The target is the GGDEF domain of CdgI, a probable diguanylate cyclase from Escherichia coli. The site is a mostly helical surface that mixes charged and hydrophobic side chains, and the binder is an antibody Fv.

Target sequence: KDFCVMLVDINQFKRINAQWGHRVGDKVLVSIVDIIQQSIRPDDILARLEGEVFGLLFTELNSAQAKIIAERMRKNVELLTGFSNRYDVPEQMTISIGTVFSTGDTRNISLVMTEADKALREAKSEGGNKVIIHHI

Starting design: VH: QVQLVQSGAEVKKPGASVKVSCKAFGYTFTDSLMHWVRQAPGQGLEWVGWIYVKYDVINYAQKFQGRVTMTRDTSISTAYMELSRLRSDDTAVYYCARQNLRVATVPLDVYWGQGTMVTVSS VL: DIQMTQSPSSVSASVGDRVTIACRASQSIDFQLNWYQQRPGKAPQLLIYAASNLQSGVPSRFSGSGSGTDFTLTINSLQPEDFATYYCQQDKGTSWTFGGGTKLEIK

Predicted starting complex, target first:
């Protein structure tokens, strides 16, 4: 049974809080969630995990579809935040996405989350605003 | 199911403005980008810009910045493109094209209107 | 801005022929390249998205390949309805950019 977990991190979020304050940072979080929520299917699972990191769970898709979906979410954030403060963001925002695709029945949530975090760190180390996908 | 119906052909003199409308059917109007693309006679496709309908967020191609205005009226599911200070080289067919922002539609979900001919002649 | 260079600008071919059309981006666009067909007097129609994926209803004689900066549209066994103009288009950036087009004419 195939599934996909994505971890999403808002690039430079600490700087946004430092420069504009936590009230603005909270509005940035809400705006990014709104864009992501509009991008996913009604039945897809989106959850805030910690700080500026969000988790998504997708089922019933293959690896090529997972890559396309992740890149479309990344692009939607970059595109829609770059052109007005209607989203209550002070500047164009981008996200980094670490993706784990599994074809197996994996019940070890710790392994899945560890691998997704590794993919996210890789995306950030390569300059951010990027999608990295790992298979398990 | 998805339909984009554009306003009729226009003939304008140089220096005038034109406002082309694009009425949407068969989808949630606010969950999309509306692109505008033009094509001069015998020429290729040229992107003019997009509007994100839900929040009135706009991105114009640099070539048109200062002359183009994109708007929408969500109560009648209609997008508009207005081009001012028209020149003869603005003669073209103007298309609207809807891009769905939901990633659940893995195939690219883009639909085009029928086009609106705008002729600018002295 | 990401520039798209399309070649050739025109090609003459016969029904049954195999035709290839090239598209080059000025910088990497990964897989974010689409191909459109435009018949005279009609709006463009999407043929291929994400470099190699056929849109629903597009005949299998069309195929796309490439990634990064270099992309190809291939039409096998041309049919009379395939004589049209073809455009590549990038959607990696915040804007769309089209190639200059390739007019496919009957020989």
């Amino acid at each position: 049974k195939d599934f996909c977990v994505m971890l999403v991190d808002i690039n430079q979020f600490k700087r946004i809080n430092a420069q504009w304050g936590h009230r603005v940072g909270d509005k940035v979080l809400v705006s990014i969630v709104d864009i992501i929520q509009q991008s996913i299917r009604p039945d897809d699972i989106l959850a805030r995990l910690e700080g500026e990191v969000f988790g998504l769970l997708f089922t019933e898709l293959n690896s090529a579809q997972a890559k396309i979906i992740a890149e479309r979410m990344r692009k939607n954030v970059e595109l829609l935040t770059g052109f007005s403060n209607r989203y209550d963001v002070p500047e164009q925002m981008t996200i980094s996405i670490g993706t784990v695709f599994s074809t197996g029945d994996t019940r070890n949530i710790s392994l899945v989350m560890t691998e997704a975090d590794k993919a996210l760190r890789e995306a950030k180390s390569e300059g951010g605003n990027k999608v990295i996908i790992h298979h398990i | 199911q998805v339909q984009l119906v554009q306003s009729g052909a226009e003939v304008k003199k140089p220096g005038a403005s034109v406002k082309v409308s694009c009425k949407a059917f068969g989808y949630t109007f606010t969950d999309s980008l509306m692109h505008w693309v033009r094509q001069a006679p015998g020429q290729g496709l040229e992107w003019v810009g997009w509007i994100y309908v839900k929040y009135d967020v706009i991105n114009y191609a640099q070539k048109f910045q200062g002359r183009v205005t994109m708007t929408r009226d969500t109560s009648i599911s209609t997008a508009y493109m207005e081009l001012s200070r028209l020149r003869s080289d603005d003669t073209a067919v103007y298309y609207c094209a809807r891009q769905n922002l939901r990633v659940a539609t893995v195939p690219l979900d883009v639909y085009w209107g029928q086009g609106t001919m705008v002729t600018v002649s002295s | 801005d990401i520039q798209m260079t399309q070649s050739p600008s025109s090609v003459s071919a016969s029904v049954g022929d195999r035709v290839t059309i090239a598209c080059r981006a000025s910088q990497s666009i990964d897989f974010q390249l689409n191909w459109y067909q435009q018949r005279p007097g009609k709006a463009p129609q999407l043929l291929i998205y994400a470099a190699s994926n056929l849109q629903s209803g597009v005949p299998s004689r069309f195929s796309g390949s490439g990634s990064g900066t270099d992309f190809t549209l291939t039409i096998n066994s041309l049919q009379p309805e395939d004589f049209a103009t073809y455009y590549c288009q990038q959607d990696k950036g915040t804007s769309w950019t089209f190639g200059g087009g390739t007019k496919l004419e009957i020989k």

Numbering runs sequentially along each chain. Antibody residues are marked heavy or light, and unmarked residues belong to the target. All structures and binding changes are computed rather than measured, and reflect how a prediction model rates each variant's interface. Each step makes substitutions in the best design so far, called the parent.

What does heavy V103->I + heavy V106->S + light D91->W do?

Predicted affinity falls sharply, and the parent stays. The two CDR-H3 valines originally flank I69, while light D91 forms a salt bridge with K75. The variant cannot be placed reliably, so its contacts are unknown. Serine offers less hydrophobic surface and tryptophan has no charge to pair with lysine, either of which could contribute.

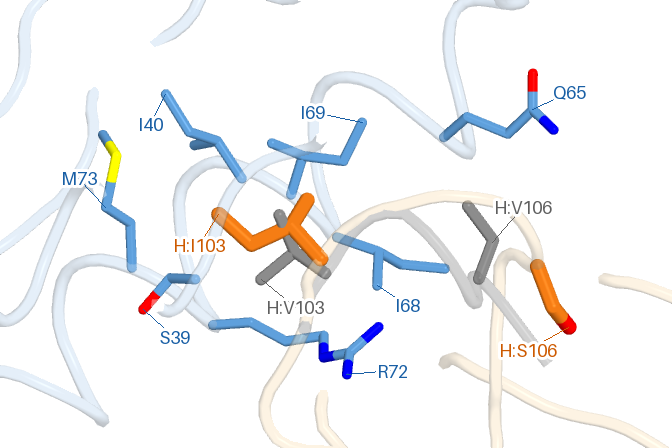
Heavy V103->I + heavy V106->S near I68, I69 and R72, with old side chains gray, new ones orange and target residues blue. These views use one predicted model apiece and draw its polar contacts as dashes; the description keeps to bonds found in a majority of the models.

How does heavy Y55->Q + heavy V57->D + heavy N59->F fare?

It is disfavored by the calculation and dropped. In the parent's CDR-H2, heavy Y55 lies against R86 and Y87, and the other two residues touch F83. No dependable pose emerges. Losing an aromatic ring, or putting a carboxylate beside the nonpolar F83, may be costly.

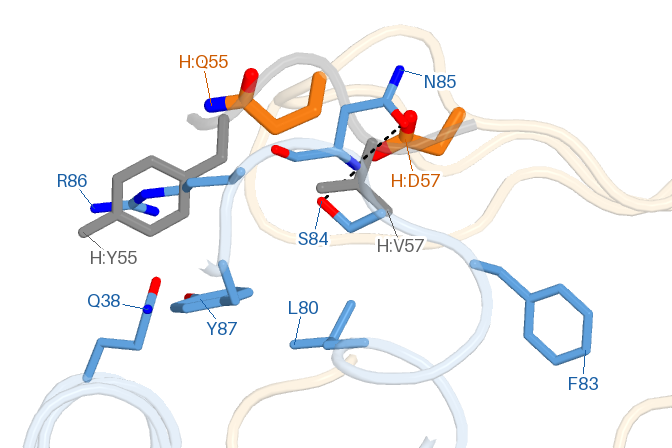
Heavy V57->D + heavy Y55->Q beside F83, S84, R86 and Y87.

What follows from heavy Y52->R + heavy V110->I + light K92->Y?

The result is a much poorer predicted binder and is not kept. Heavy Y52 hydrogen-bonds to Q38 and Y87 and rests on L80, heavy V110 has no steady contact, and light K92 sits near the like-charged R74. Removing that possible repulsion does not rescue the combination, whose pose is too uncertain to reveal the cause.

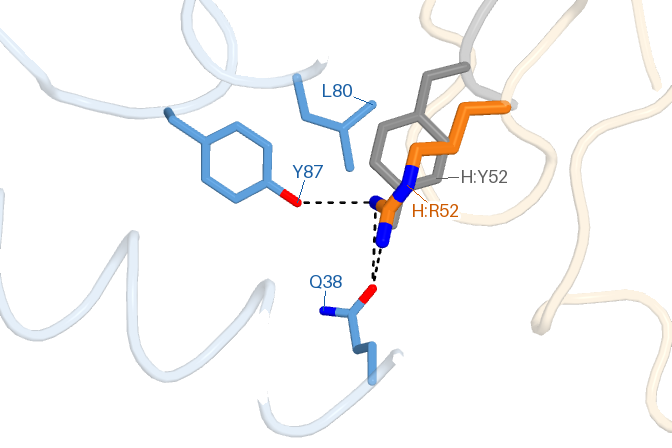
Heavy Y52->R with Q38, L80 and Y87.

And heavy Y52->W + heavy N59->F + light D91->W?

This is predicted to be very damaging, so the parent stands. Larger aromatic side chains replace residues that meet L80, F83 and K75, respectively. Crowding and loss of the K75 salt bridge are plausible causes, though there is no trustworthy structure to confirm them.

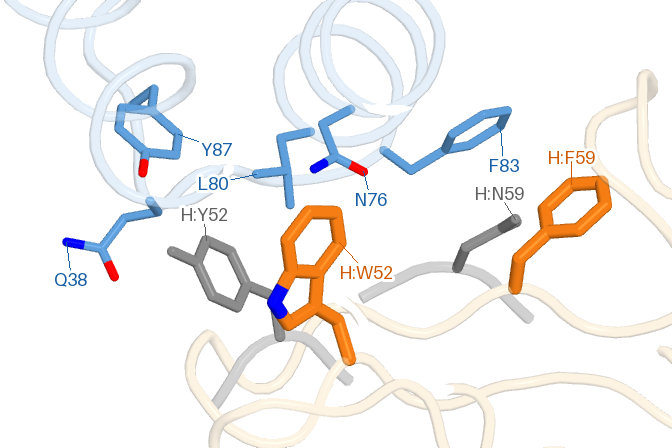
Heavy Y52->W + heavy N59->F near Q38, L80, F83 and Y87.

What happens with heavy Y52->R + light K92->R?

Predicted affinity rises slightly, and this becomes the parent. Heavy R52 keeps the Q38 hydrogen bond and L80 contact but loses the bond to Y87. Light R92, though still near the positive R74, gains a salt bridge with E71 and hydrogen bonds to R74 and N129 through backbone atoms. Light D30 also pairs with K130. Arginine's broad guanidinium group may suit this polar patch, but neither substitution is isolated.

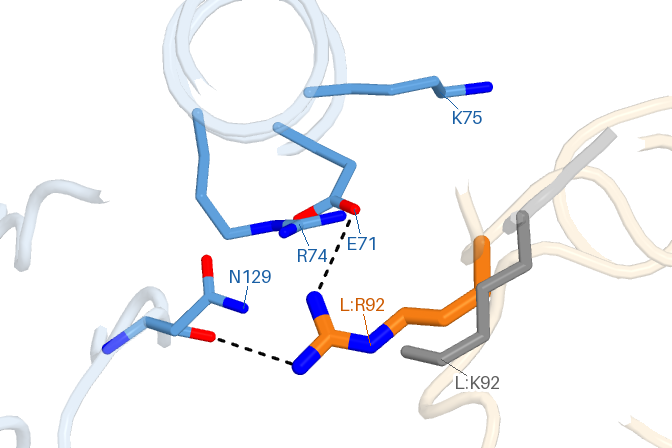
Light K92->R among E71, R74, K75 and N129.

What does light T94->I do by itself?

It gives a poorer predicted binder and is set aside. The CDR-L3 threonine touches E78, L79 and F83, a largely hydrophobic setting that would seem to suit isoleucine. The variant has no reliable pose, and the old contacts do not explain the loss.

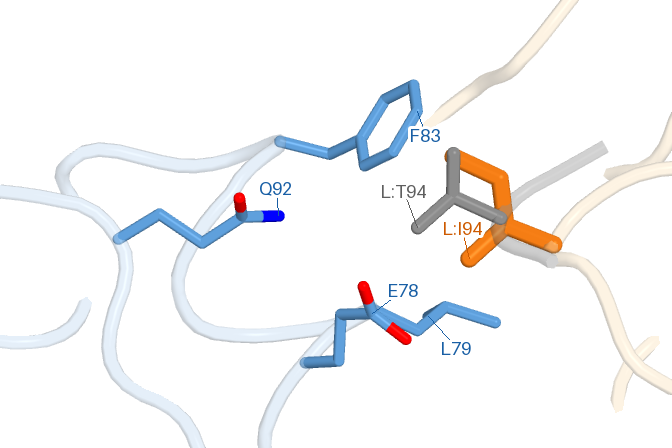
Light T94->I next to E78, L79 and F83.

How does the calculation treat heavy Y55->E + heavy D56->W + light D91->V?

The step is strongly disfavored and discarded. Heavy Y55 lies along R86 and Y87, heavy D56 has no lasting partner, and light D91 pairs with K75. The new arrangement is uncertain, but every step that removes light D91 has fared very badly, which suggests a role for it even though other substitutions always accompany the change.

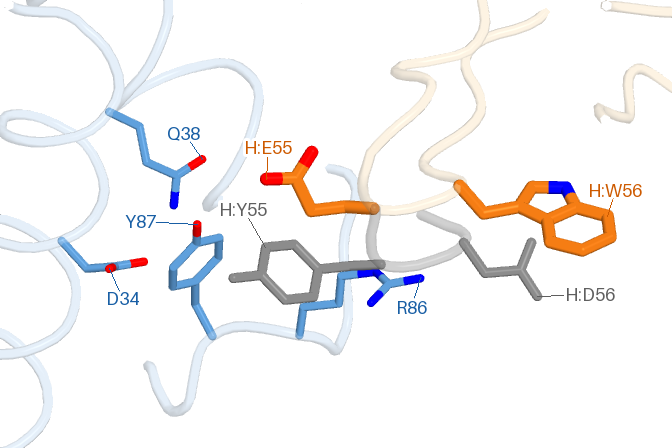
Heavy Y55->E + heavy D56->W near D34, Q38, R86 and Y87.

What comes of light A50->M + light R92->Y?

The pair is predicted to be tolerated, without gain, and the parent is retained. Light M50 touches I68 as alanine does. Light Y92 trades the arginine's contacts, including the E71 salt bridge, for a backbone hydrogen bond to K75. Meanwhile heavy K54 and heavy Y55 engage D34, so gains and losses may cancel.

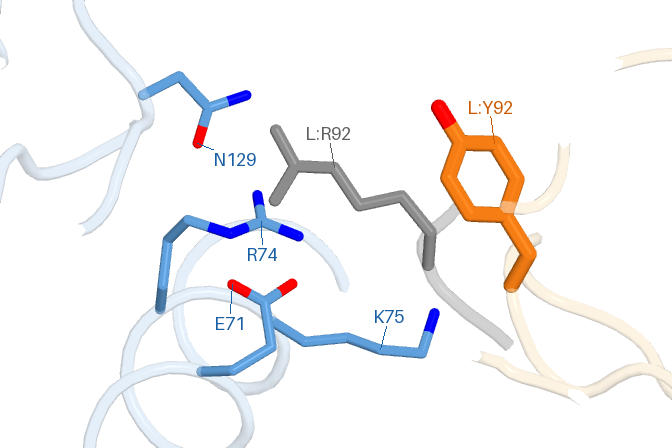
Light R92->Y with E71, R74, K75 and N129.

Where does heavy V57->I + heavy N59->L + light G93->I lead?

Predicted affinity falls steeply, and nothing is carried forward. Both heavy residues contact F83 in the parent, while light G93 just grazes K75 and L79. A branched side chain may not fit where glycine sits, but the model finds no convincing pose in which to check this.

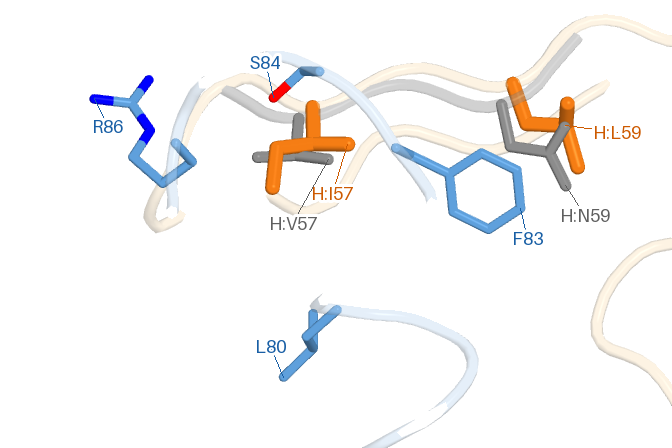
Heavy V57->I + heavy N59->L beside L80, F83, S84 and R86.

What about heavy L101->H + heavy A104->T + light R92->N?

This is a far poorer predicted binder, and the parent remains. Heavy L101 makes a backbone hydrogen bond to N76, heavy A104 fits against I40 and R41, and light R92 pairs with E71. The new contacts cannot be established. Since tyrosine is tolerated at light 92, the CDR-H3 substitutions are reasonable suspects, though asparagine may behave differently.

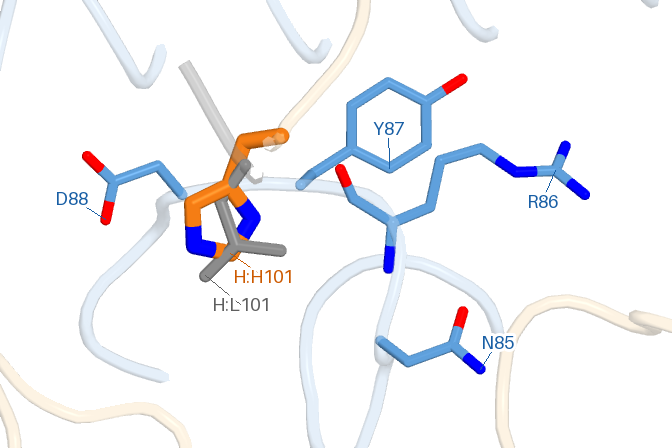
Heavy L101->H near N85, R86, Y87 and D88, with the old binder laid onto the new pose.

What is the effect of heavy N59->I + heavy T105->W?

Predicted affinity is about level, so the pair is not adopted. Where heavy T105 only brushes R72, tryptophan reaches R41, F58, L61 and I69. The pose shifts, however: heavy 59 moves from F83 to T81, heavy W50 leaves F83, and heavy R52 leaves L80. The added packing seems to be offset by these losses.

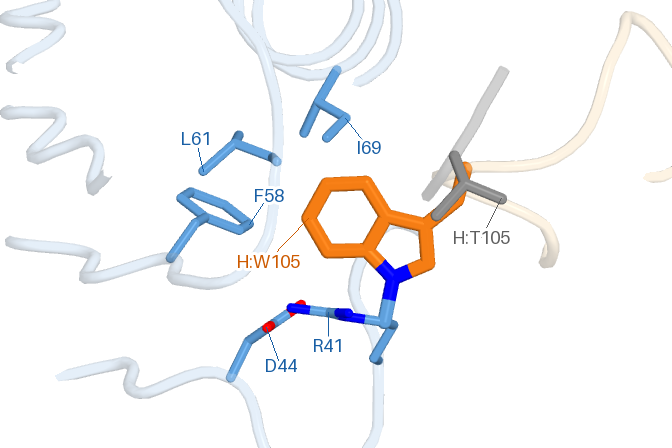
Heavy T105->W with R41, F58, L61 and I69.

How does heavy V103->T + light T94->Y compare with the parent?

It is disfavored by the calculation and left behind. In this parent, heavy V103 makes a backbone hydrogen bond to R72, and light T94 sits against E78, L79 and F83. Threonine preserves valine's shape whereas tyrosine adds considerable bulk, but without a credible pose neither can be blamed.

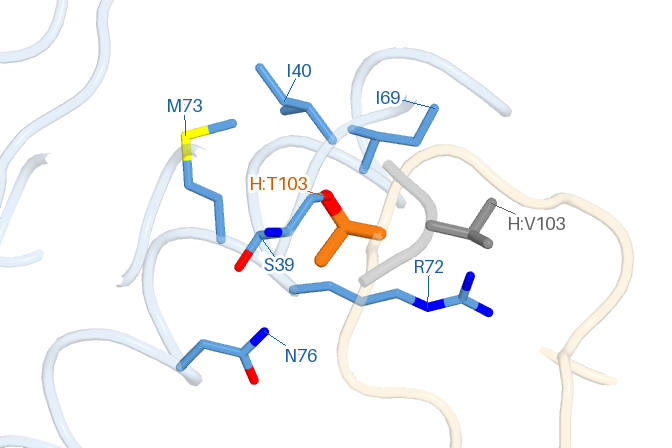
Heavy V103->T near S39, I69 and R72, with the old binder superimposed on the new pose.

What does heavy R52->I do alone?

It is slightly favored by the calculation and becomes the parent. Isoleucine gives up the Q38 hydrogen bond but stays on L80, which heavy Y55 now also touches. Light F31 gains V131, while heavy W50 loses L79. In this pose, a nonpolar contact with L80 appears to be enough at heavy 52.

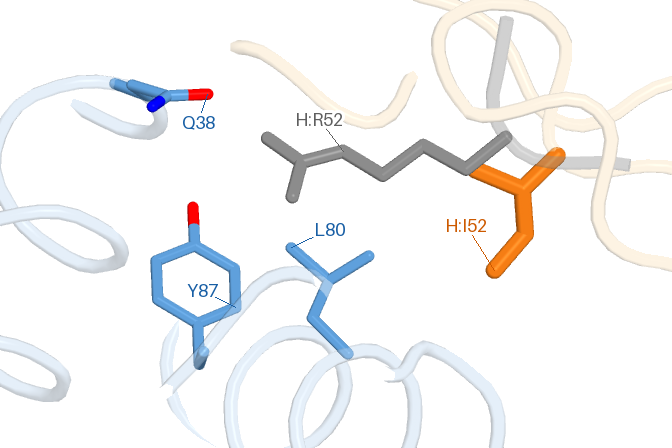
Heavy R52->I beside Q38, L80 and Y87.

What results from heavy R102->D + heavy A104->E + heavy D109->Q?

These CDR-H3 substitutions are predicted to be tolerated but bring no advantage, leaving the parent in place. Heavy D102 loses the arginine's contacts with Q38 yet keeps the backbone hydrogen bond to R72. The other two positions lose only glancing contacts with R72, and heavy V106 gains a backbone bond to it. The loop may depend more on its backbone than on these charges.

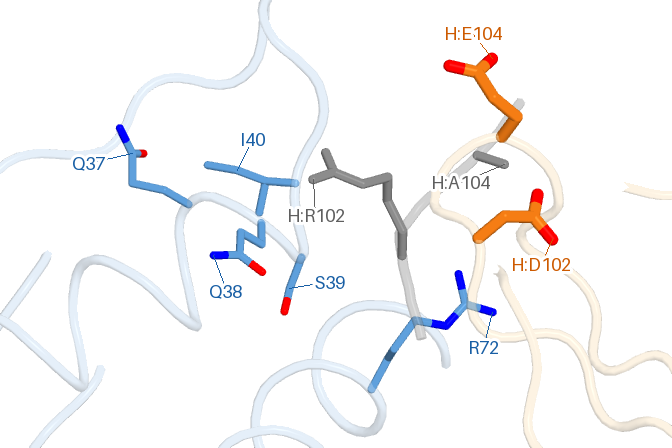
Heavy R102->D + heavy A104->E near Q38, S39 and R72.

And heavy T105->N + light G93->S?

Predicted affinity falls, and the step is dropped. Heavy N105 gains a backbone hydrogen bond to R72, but light S93 loses the one glycine makes to K75. Heavy I52 and heavy Y55 also slip off L80. Those losses may outweigh the new bond and some added packing on L79.

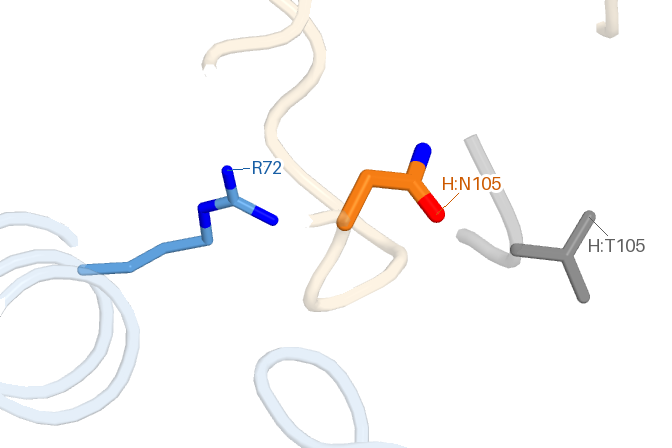
Heavy T105->N beside R72, with the old binder laid onto the new pose.

How does heavy N100->Q + heavy A104->E + light G93->W turn out?

It is predicted to be damaging, so the parent holds. Heavy Q100 loses a backbone hydrogen bond to R72, and heavy E104, like alanine, hardly meets that residue. Light W93 loses the K75 backbone bond and only skims its neighbors, while CDR-H2 again gives up contacts with L80. Isoleucine, serine and tryptophan at light 93 all occur in disfavored steps, hinting that the loop needs glycine's small size or flexibility.

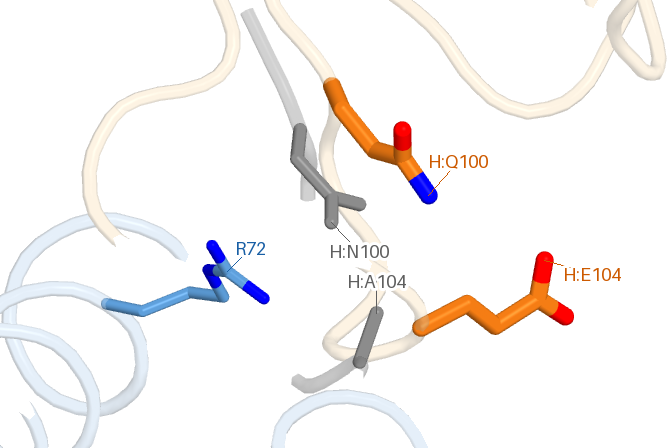
Heavy A104->E + heavy N100->Q with R72.

What happens with heavy V103->T + light Q32->M + light T94->I?

This is a better predicted binder and the new parent. Heavy T103 touches S39 and R72 more lightly than valine does, light M32 stays against E71, and light I94 keeps E78, L79 and F83. Heavy W50 regains L79. These contacts do not readily explain the gain. Heavy T103 and light I94 each appear in a disfavored step on an earlier parent, so the methionine or the changed background may matter.

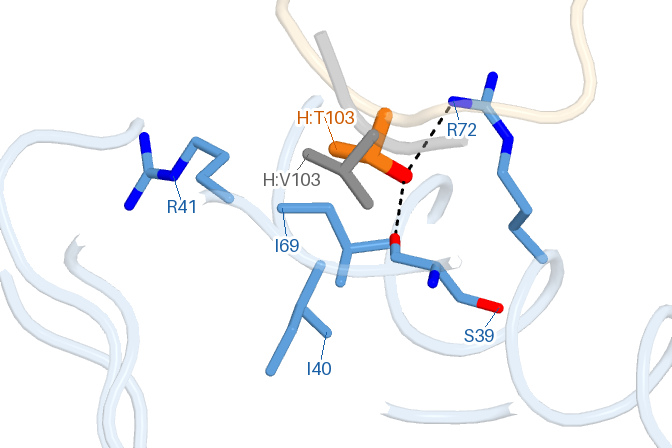
Heavy V103->T among S39, I40, I69 and R72.

What does heavy I52->R + heavy N100->S + heavy P107->E bring?

Predicted affinity rises, and all three are carried forward. The pose shifts, and where heavy I52 by now only grazes L80, arginine lies against I35 and L80 and hydrogen-bonds to the N76 backbone. Its long stem and polar tip seem suited to that mixed surface. Heavy S100 has no steady contact, and heavy E107 just reaches R72. Elsewhere heavy K54 pairs with D34 and heavy T103 bonds backbone to backbone with Q38, while heavy W50 and heavy V57 leave F83. The gain may belong to the rearrangement as a whole.

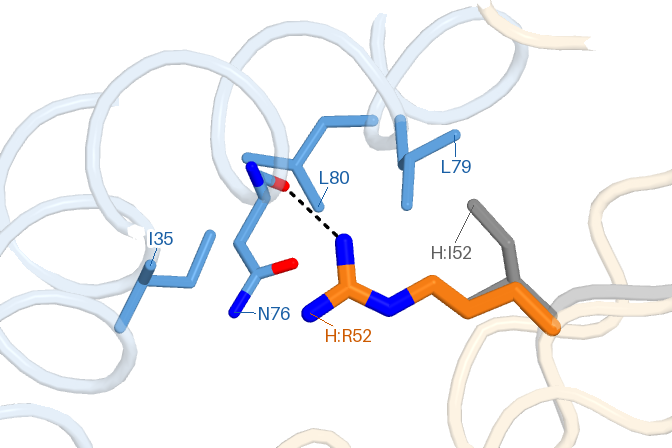
Heavy I52->R near I35, N76, L79 and L80, with the old binder superimposed on the new pose.

What does heavy Q99->E change?

Predicted affinity is essentially unchanged, and the parent is kept. Neither residue has a steady contact with the target. Heavy Y55 and heavy D56 gain hydrogen bonds, while heavy R52 loses N76 and L80 and light D91 loses its salt bridge. These indirect changes appear to balance.

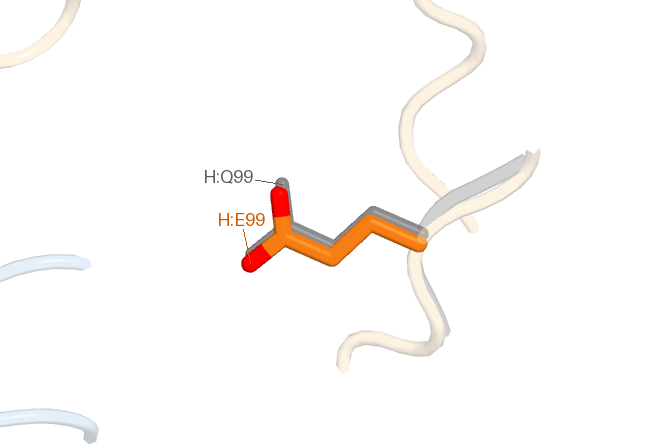
Heavy Q99->E, with no target residue close enough to be drawn.

Which design comes out best?

It is the one carrying heavy Y52->R + heavy N100->S + heavy V103->T + heavy P107->E + light Q32->M + light K92->R + light T94->I. It is a far better predicted binder than the starting design, although confidence in its modelled interface is only moderate.

Final design: VH: QVQLVQSGAEVKKPGASVKVSCKAFGYTFTDSLMHWVRQAPGQGLEWVGWIRVKYDVINYAQKFQGRVTMTRDTSISTAYMELSRLRSDDTAVYYCARQSLRTATVELDVYWGQGTMVTVSS VL: DIQMTQSPSSVSASVGDRVTIACRASQSIDFMLNWYQQRPGKAPQLLIYAASNLQSGVPSRFSGSGSGTDFTLTINSLQPEDFATYYCQQDRGISWTFGGGTKLEIK

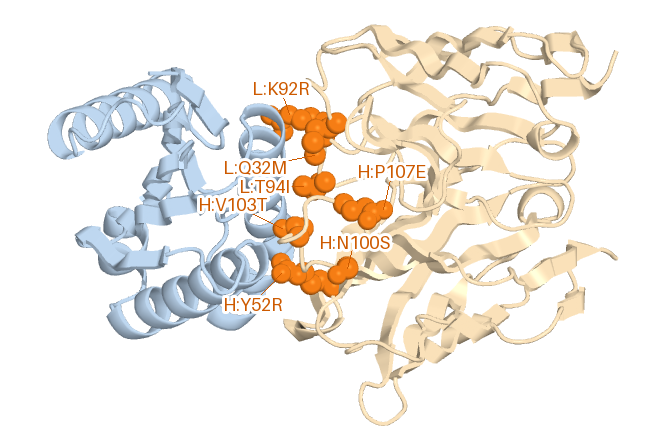
The whole final complex, with the target pale blue, the binder pale orange and side chains that differ from the start as orange spheres.

So what does this target want from a binder?

On the light chain, the predictions favor an aspartate at light 91 facing K75 and a glycine at light 93 bonding to the same lysine through the backbone. Hydrophobic light F31 and light M32 cover the stretch from K67 to E71. Light R92 pairs with E71, though it appears replaceable.

On the heavy chain, they favor compact side chains at heavy 103, 104 and 106 against S39, I40, I68 and I69, with CDR-H3 backbone hydrogen bonds to Q38, R72 and N76. Aromatic heavy W50 and heavy Y55 cover L79 and L80, and heavy K54 pairs with D34. Heavy 52 suits a side chain that reaches L80, either isoleucine or arginine depending on the pose and accompanying substitutions.

The predictions discourage hydrophobic replacements for light D91, added side chains at light 93, and several simultaneous substitutions across heavy 55 to 59, although all of this evidence comes from combined steps. Extra contacts alone need not raise predicted affinity, and a substitution disfavored in one parent can belong to a favored combination in another.